Minibinder mutations against 2-amino-4-hydroxy-6-hydroxymethyldihydropteridine pyrophosphokinase

The target was 2-amino-4-hydroxy-6-hydroxymethyldihydropteridine pyrophosphokinase from Bacteroidota.

Target sequence: MNKAYLLIGGNLGAVKTNLQRARSEISRRIGRVLAASSLYQTAAWGLEDQPDFLNQVLIIQSERSAADMLTIMLQIEQDLGRVRKIKNGPRLIDIDLLFYNDQIINSTAPDLKVPHPLLHTRNFTLYPLAELSPELVHPVLKKTIDALLKECPDSLQVTRLAQDE

Starting binder sequence: MDPFLEVLRRAKAFVRRAASGGGLTPEEIVAEAVRLLREFFANDDDEEEQPEAIRYFSFLIFKRFPREVLRLFIRALQ

Co-folded model of the target and the binder:
Amino acid sequence: MNKAYLLIGGNLGAVKTNLQRARSEISRRIGRVLAASSLYQTAAWGLEDQPDFLNQVLIIQSERSAADMLTIMLQIEQDLGRVRKIKNGPRLIDIDLLFYNDQIINSTAPDLKVPHPLLHTRNFTLYPLAELSPELVHPVLKKTIDALLKECPDSLQVTRLAQDE
Amino acid sequence: MDPFLEVLRRAKAFVRRAASGGGLTPEEIVAEAVRLLREFFANDDDEEEQPEAIRYFSFLIFKRFPREVLRLFIRALQ
């Protein structure tokens, strides 16, 4: 039984609804969702006329290997993208694997790096991670998520959305 | 074959390879991203999907690369 942290996000169409669909597919095809962070809104700071981004972290319990999770994540993204309705906009979402147990994975077949190499540089990743697991220790950097958030150089503003997501 | 989904598949494959330490400069990353979008635009007669493809590529770049890469990408699309 494995513990993984996934980052799900989107910026097109009915984003909150699309993230809910992604959570349902993850639960069905990858494993049990142990926890989900609040939605975090990232303004398109410095990029005029870009829509806001929403991101959320999930903690997953699964029997899947990291490579299997990656394969299924990509399938979920494609399957959701096939269902495009003009009224509701495109169903495009992005799913990243942030942590897989305490393992360090640097694979080229498939292309997979765990922990995600940039997670510690981004407020939109660290804030939802810190909501769920502030004391989780990064296996490469040997610091807690809370410590990484405090020292994060990212100046981008991130807003936690209300719990009725 | 849905051309929008093909662009999505290729874009995701590209950004994942580049983020895994492929040794590409910001300019090279932008050039490939623009090339993929132009290929999509050349083969797609549904103009409603072009702005959505651009916004989604921007999102993928924003999440996986330093902000300078996104700025270069937006500038290259002017």
């Amino acid at each position: 039984m494995n513990k993984a942290y996934l980052l799900i996000g989107g910026n097109l169409g009915a984003v909150k609804t699309n993230l809910q669909r992604a959570r349902s597919e993850i639960s069905r095809r990858i494993g049990r969702v142990l926890a989900a962070s609040s939605l975090y809104q990232t303004a398109a700071w410095g990029l005029e006329d870009q829509p806001d981004f929403l991101n959320q972290v999930l903690i997953i319990q699964s029997e899947r290997s990291a490579a299997d999770m990656l394969t299924i994540m990509l399938q979920i993204e494609q399957d959701l993208g096939r269902v495009r309705k003009i009224k509701n906009g495109p169903r495009l979402i992005d799913i990243d694997l942030l942590f897989y147990n305490d393992q360090i994975i640097n694979s080229t077949a498939p292309d997979l790096k765990v922990p995600h190499p940039l997670l510690h540089t981004r407020n939109f990743t660290l804030y939802p991670l810190a909501e769920l697991s502030p004391e989780l220790v990064h296996p490469v950097l040997k610091k807690t998520i809370d410590a990484l958030l405090k020292e994060c150089p990212d100046s981008l503003q991130v807003t936690r959305l209300a719990q009725d997501e | 074959m849905d051309p929008f989904l093909e662009v999505l598949r290729r874009a995701k494959a590209f950004v994942r390879r580049a983020a895994s330490g492929g040794g590409l400069t910001p300019e090279e990353i932008v050039a490939e991203a623009v090339r993929l979008l132009r290929e999509f635009f050349a083969n797609d007669d549904d103009e409603e999907e072009q702005p959505e493809a651009i916004r989604y590529f921007s999102f993928l770049i924003f999440k996986r690369f330093p902000r300078e890469v996104l700025r270069l990408f937006i500038r290259a699309l002017q």

All structures and binding outcomes here were computed, not measured.

Candidate 1. Ser20Leu+Arg64Lys was predicted to impair binding. Leu20 added packing against target Asp111, and Lys64 retained arginine's salt bridges to target Asp94 and Asp96. Binder Tyr56, however, lost its hydrogen bond to the target Ile93 backbone, suggesting a less favorable seating of its helix.

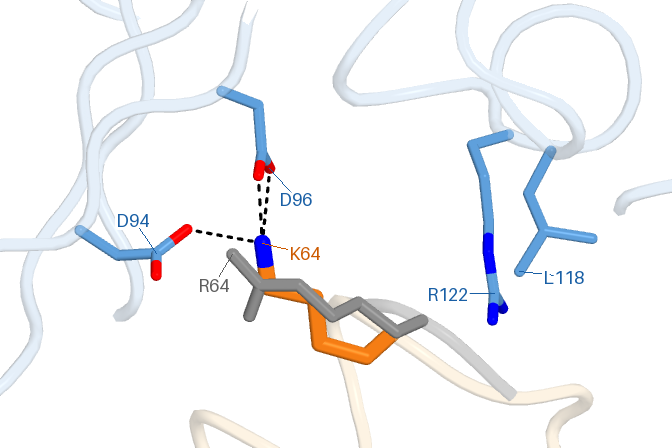
Arg64Lys beside target Asp94 and Asp96, with the old side chain gray, the new one orange and target residues blue. Here and below, any dashes link polar atoms that lie close in one sampled model; some don't hold up in repeat predictions, and the text doesn't count them.

Candidate 2. Ala19Gln+Phe62His+Pro66Leu came out far behind in the prediction. The complex could not be modelled reliably, leaving the new contacts unknown. Phe62 had packed against target Thr42, Phe53, Phe124 and Leu156, a largely hydrophobic patch that may suit polar histidine poorly, although the mutations were not separated.

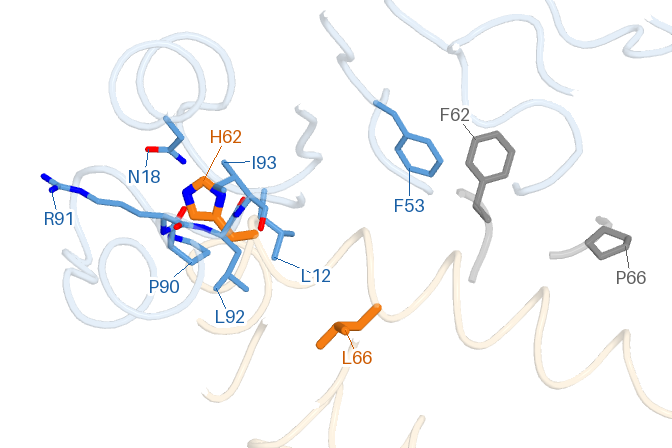
Phe62His+Pro66Leu superimposed on the parent's pose, with target Leu12, Phe53 and Leu92.

Candidate 3. With Arg17Glu+Phe59His+Arg67Pro, predicted binding was weaker. Glu17 hardly reached target Asp111, His59 lacked phenylalanine's contact with target Asn11, and Pro67 gave up a salt bridge to target Asp154. Any of these losses could have contributed.

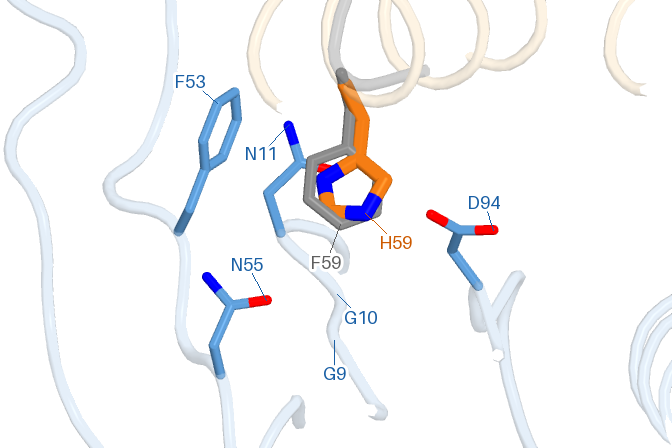
Phe59His near target Gly9, Gly10, Asn11 and Phe53.

Candidate 4. Lys63Arg+Arg67Tyr was predicted to improve binding and became the parent sequence. Lys63 had paired with target Asp94 and Asp96. Arg63 kept the Asp94 bridge and added hydrogen bonds to target Asn55 and the Leu7 and Asp94 backbones, as its branched guanidinium allows. Tyr67 exchanged the salt bridge to target Asp154 for a hydrogen bond and packed against Trp45, Arg122, Phe124 and Leu156. Either mutation could have supplied the gain.

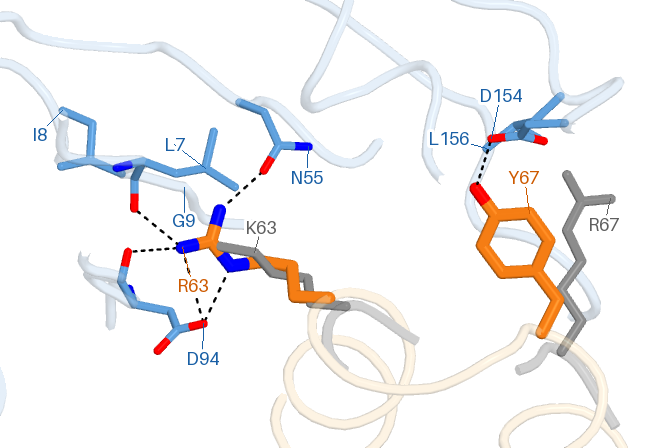
Lys63Arg+Arg67Tyr among target Leu7, Asn55, Asp94 and Asp154.

Candidate 5. Gly21Thr+Glu52Asp+Arg64His came out ahead in the prediction and was carried forward. Position 21 still made no lasting contact, while residue 52 shifted from target Pro90 to Leu12. His64 replaced salt bridges to target Asp94 and Asp96 with a hydrogen bond to Asp94, so a full positive charge seemed unnecessary there. Binder Asp46 also gained a salt bridge to target Lys85.

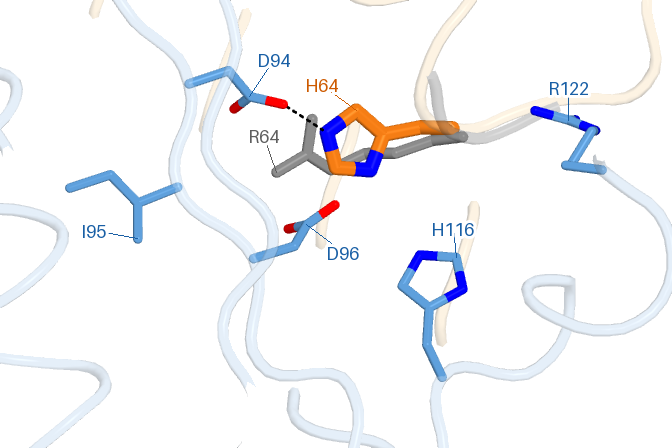
Arg64His beside target Asp94, Asp96 and His116.

Candidate 6. Arg63Asp was predicted to bind more weakly than the new parent sequence. Aspartate still hydrogen-bonded to target Asn55 but lost arginine's bonds to Leu7 and Asp94. Its negative charge sat close to target Asp94 and Asp96, making repulsion a likely contributor.

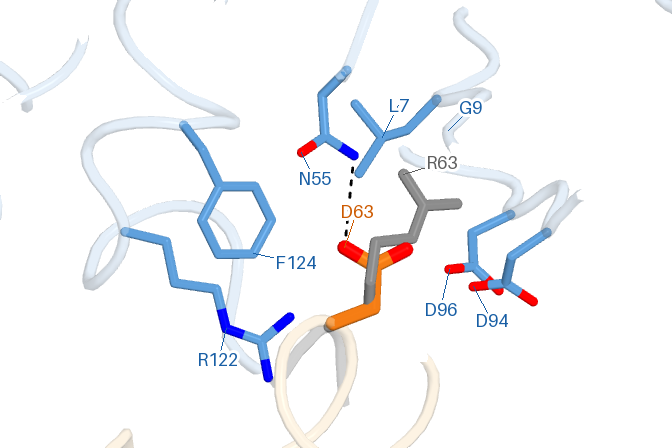
Arg63Asp near target Asn55, Asp94 and Asp96.

Candidate 7. Predicted binding was much weaker for Leu5Val+Phe59Glu. Val5 kept leucine's contacts with target Gly81 and Arg82. Phe59 had covered target Gly9, Gly10, Asn11 and Phe53, whereas Glu59 engaged only Gly10. A flat ring probably fitted this glycine-lined surface better than a carboxylate, which is costly to bury.

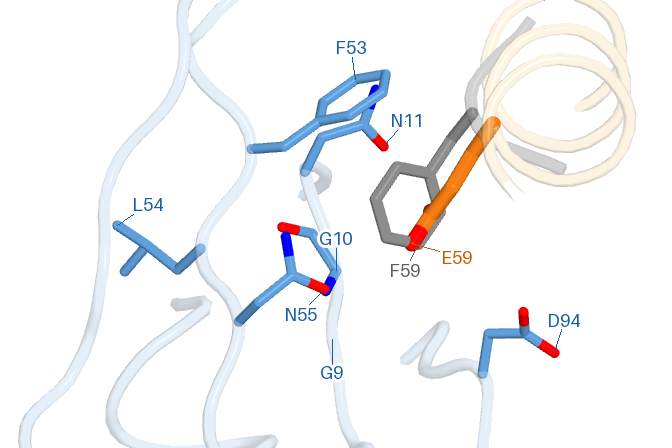
Phe59Glu beside target Gly9, Gly10 and Phe53.

Candidate 8. Phe62Met+His64Phe was predicted to impair binding severely. Met62 still touched target Phe53 and Phe124 but lost Leu156 and the backbone hydrogen bond to Arg122. Phe64, whose ring cannot replace histidine's hydrogen bond to target Asp94, rested against target His116 instead. Both changes may have mattered.

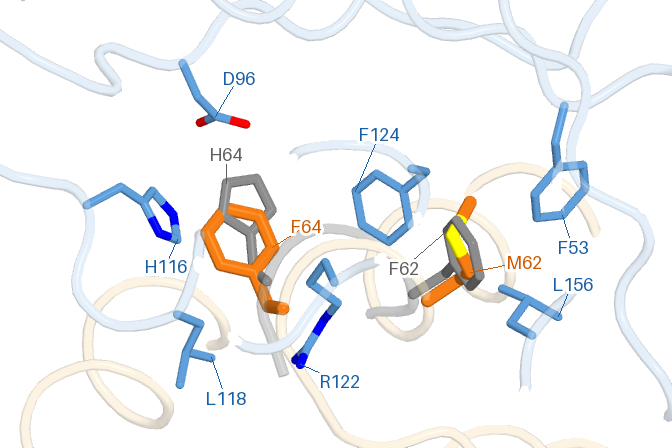
Phe62Met+His64Phe among target Phe53, His116, Phe124 and Leu156.

Candidate 9. Phe62Met+Phe65Trp fell far behind in the prediction. Met62 kept phenylalanine's packing partners but lost its backbone hydrogen bond to target Arg122, while position 65 kept its own. These modest changes did not explain so large a drop, though the recurrence of Phe62Met suggested that the ring mattered.

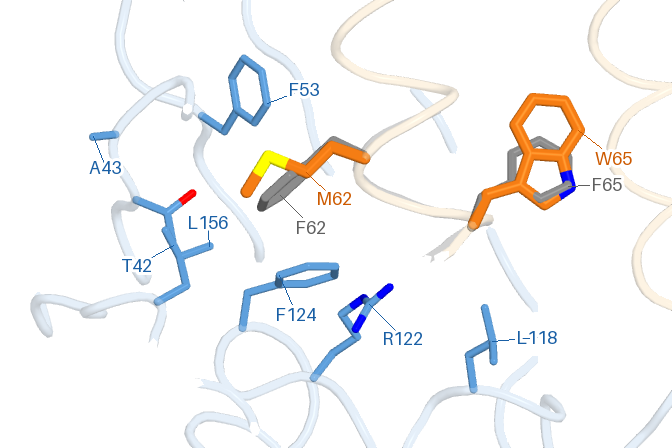
Phe62Met+Phe65Trp near target Phe53, Arg122 and Phe124.

Candidate 10. Lys12Asn gave weaker predicted binding. Lysine had lain against target Leu74 and formed salt bridges with Glu77 and Asp94, but the shorter, neutral asparagine only hydrogen-bonded to Glu77. Binder Arg16 took over those bridges while leaving target Leu70, apparently without making up the loss.

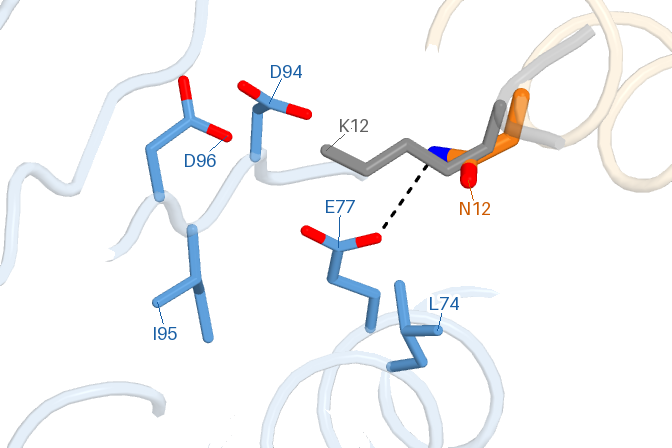
Lys12Asn beside target Leu74, Glu77 and Asp94.

Candidate 11. Lys12Tyr was predicted to bind far more weakly. No trustworthy placement of the binder emerged. A bulky, uncharged ring presumably could not substitute for lysine between target Glu77 and Asp94.

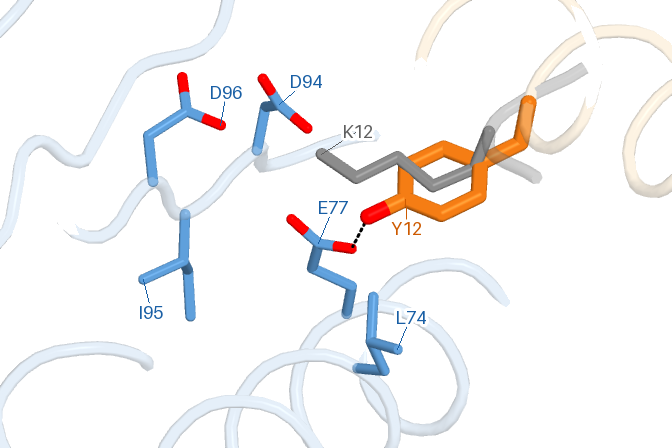
Lys12Tyr with target Leu74, Glu77 and Asp94.

Candidate 12. Arg63Trp came out behind in the prediction. Tryptophan packed more widely, reaching target Ile8, Gly9 and Phe124, and hydrogen-bonded to Asp96. It lost arginine's salt bridge to target Asp94 and hydrogen bonds to Leu7, Asn55 and Asp94, suggesting that bulk could not replace this polar network.

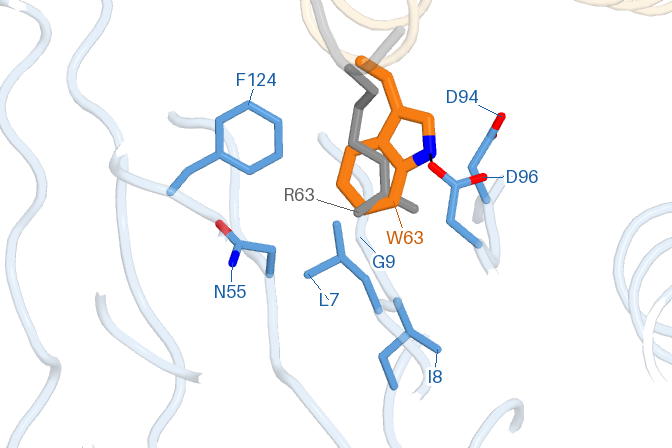
Arg63Trp among target Leu7, Asp94, Asp96 and Phe124.

Candidate 13. Arg17Tyr+Tyr67Val left predicted binding about unchanged and was not kept. Tyr17 touched target Asp111 without the former salt bridge. Val67 contacted target Trp45 in place of Arg122, Phe124, Asp154 and Leu156. Both positions seemed tolerant, although new bonds from binder Lys12 to target Ile95 and Asp96 may have compensated.

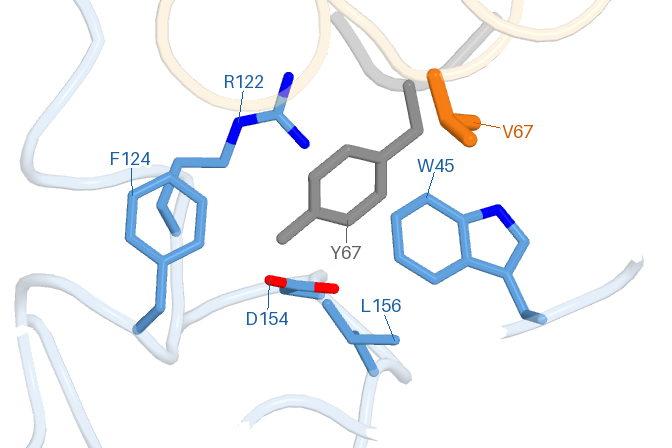
Tyr67Val near target Trp45, Phe124 and Asp154.

Candidate 14. For Phe4Glu+Arg55Asn+Phe59Trp, predicted binding was far weaker. Glu4 abandoned phenylalanine's hydrophobic contact with target Leu92, and residue 55 moved from target Asn11, Leu12 and Gln50 to Phe53. Trp59 also lost target Asn11. Its larger ring may have fitted poorly, but its effect was not isolated.

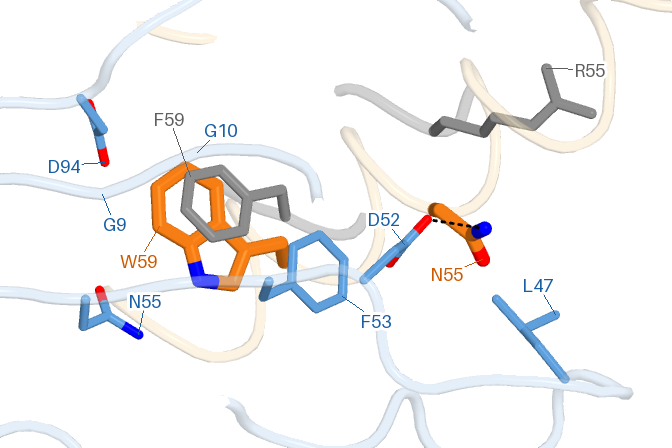
Arg55Asn+Phe59Trp beside target Gly9, Gly10 and Phe53.

Candidate 15. Phe59Tyr+Arg71Lys was predicted to impair binding greatly. Tyr59 kept phenylalanine's contacts and added hydrogen bonds to the target Gly9 and Gly10 backbones, while Lys71 settled against target Trp45. These local gains did not explain the outcome. The hydroxyl may have displaced the binder, since its Lys12, Arg16 and Asp46 lost contacts with target Leu74, Leu70 and Lys85, respectively.

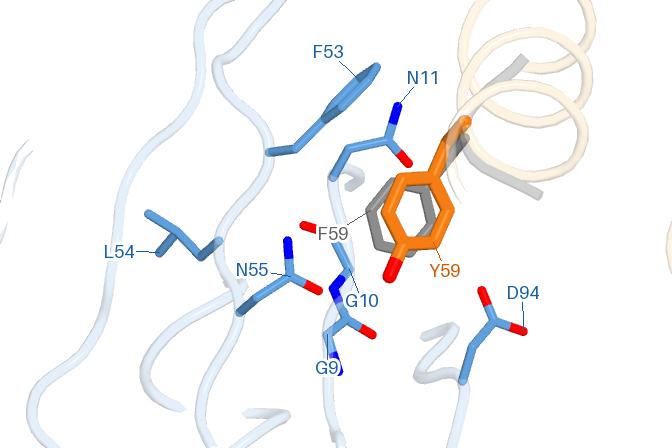
Phe59Tyr near target Gly9, Gly10, Asn11 and Phe53.

Candidate 16. Arg9Met+Phe59Tyr+Arg63Met finished far behind in the prediction. Met9 packed against target Gln78, which arginine had only grazed, and Tyr59 again bonded to the target glycines, accompanied by the same distant losses. Met63 touched target Leu7 and Phe124 but made none of arginine's polar bonds, a plausible further cost.

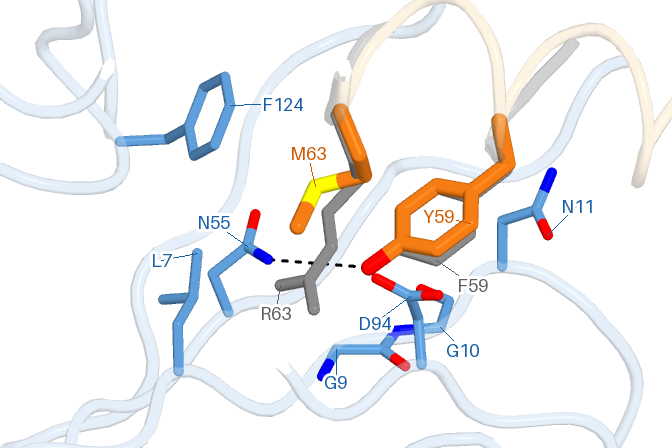
Phe59Tyr+Arg63Met among target Leu7, Gly9, Asn55 and Asp94.

Candidate 17. Arg55Ala was predicted to bind more tightly and became the parent sequence. Alanine gave up target Gln50 but preserved the packing against Leu12 and the hydrogen bond to Asn11, which used the binder's backbone. Binder Lys12 gained a salt bridge to target Asp96 and a hydrogen bond to the Ile95 backbone. Trimming a long, flexible side chain may have let the binder settle better.

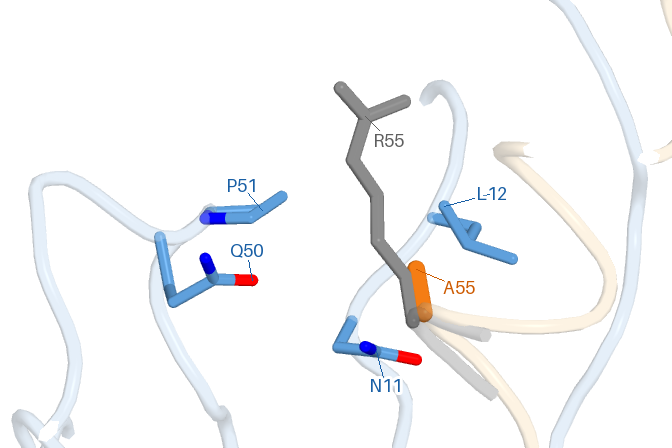
Arg55Ala beside target Asn11, Leu12 and Gln50.

Candidate 18. Ser20Ala+Tyr56Phe came out about level in the prediction, and the parent sequence stood. Ala20 traded a backbone hydrogen bond to target Lys113 for contact with Asp111. Phe56 lost tyrosine's hydrogen bond to target Ile93 but still packed against Leu92 and Ile93 and added Leu12, so the hydroxyl appeared dispensable.

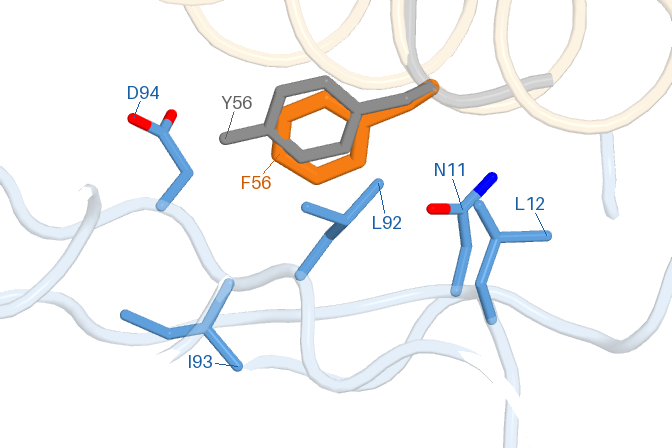
Tyr56Phe near target Leu12, Leu92 and Ile93.

The best design was candidate 17, carrying Gly21Thr+Glu52Asp+Arg55Ala+Lys63Arg+Arg64His+Arg67Tyr. It was predicted to bind far more tightly than the starting binder, with a confidently modelled interface.

Final binder sequence: MDPFLEVLRRAKAFVRRAASTGGLTPEEIVAEAVRLLREFFANDDDEEEQPDAIAYFSFLIFRHFPYEVLRLFIRALQ

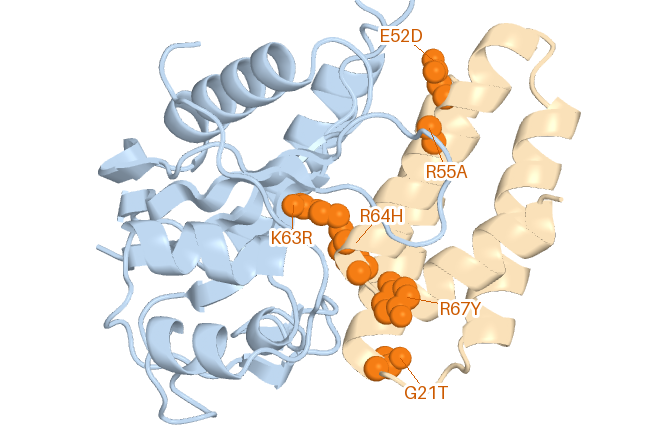
The final complex, with the target pale blue, the binder pale orange and mutated side chains as orange spheres.

The predictions favored long, positively charged side chains facing the target's acidic residues: binder Lys12 at Glu77, Asp94 and Asp96, and binder Arg63 at Asp94 and Asp96, with hydrogen bonds to Asn55 and nearby backbone. Neutral or acidic replacements tried at these positions weakened predicted binding. Binder position 64 appeared to suit a hydrogen-bonding histidine.

For packing, the predictions favored phenylalanine at binder position 59, over target Gly9, Gly10 and Phe53, and at 62, against target Phe53, Phe124 and Leu156. Every candidate replacing either came out behind, even with another aromatic residue, so such swaps looked best avoided, though none was tried alone. Alanine was preferred to arginine at binder position 55, beside target Leu12. Binder positions 17, 20 and 67 seemed more permissive, and position 56 accepted either tyrosine or phenylalanine against target Leu92 and Ile93.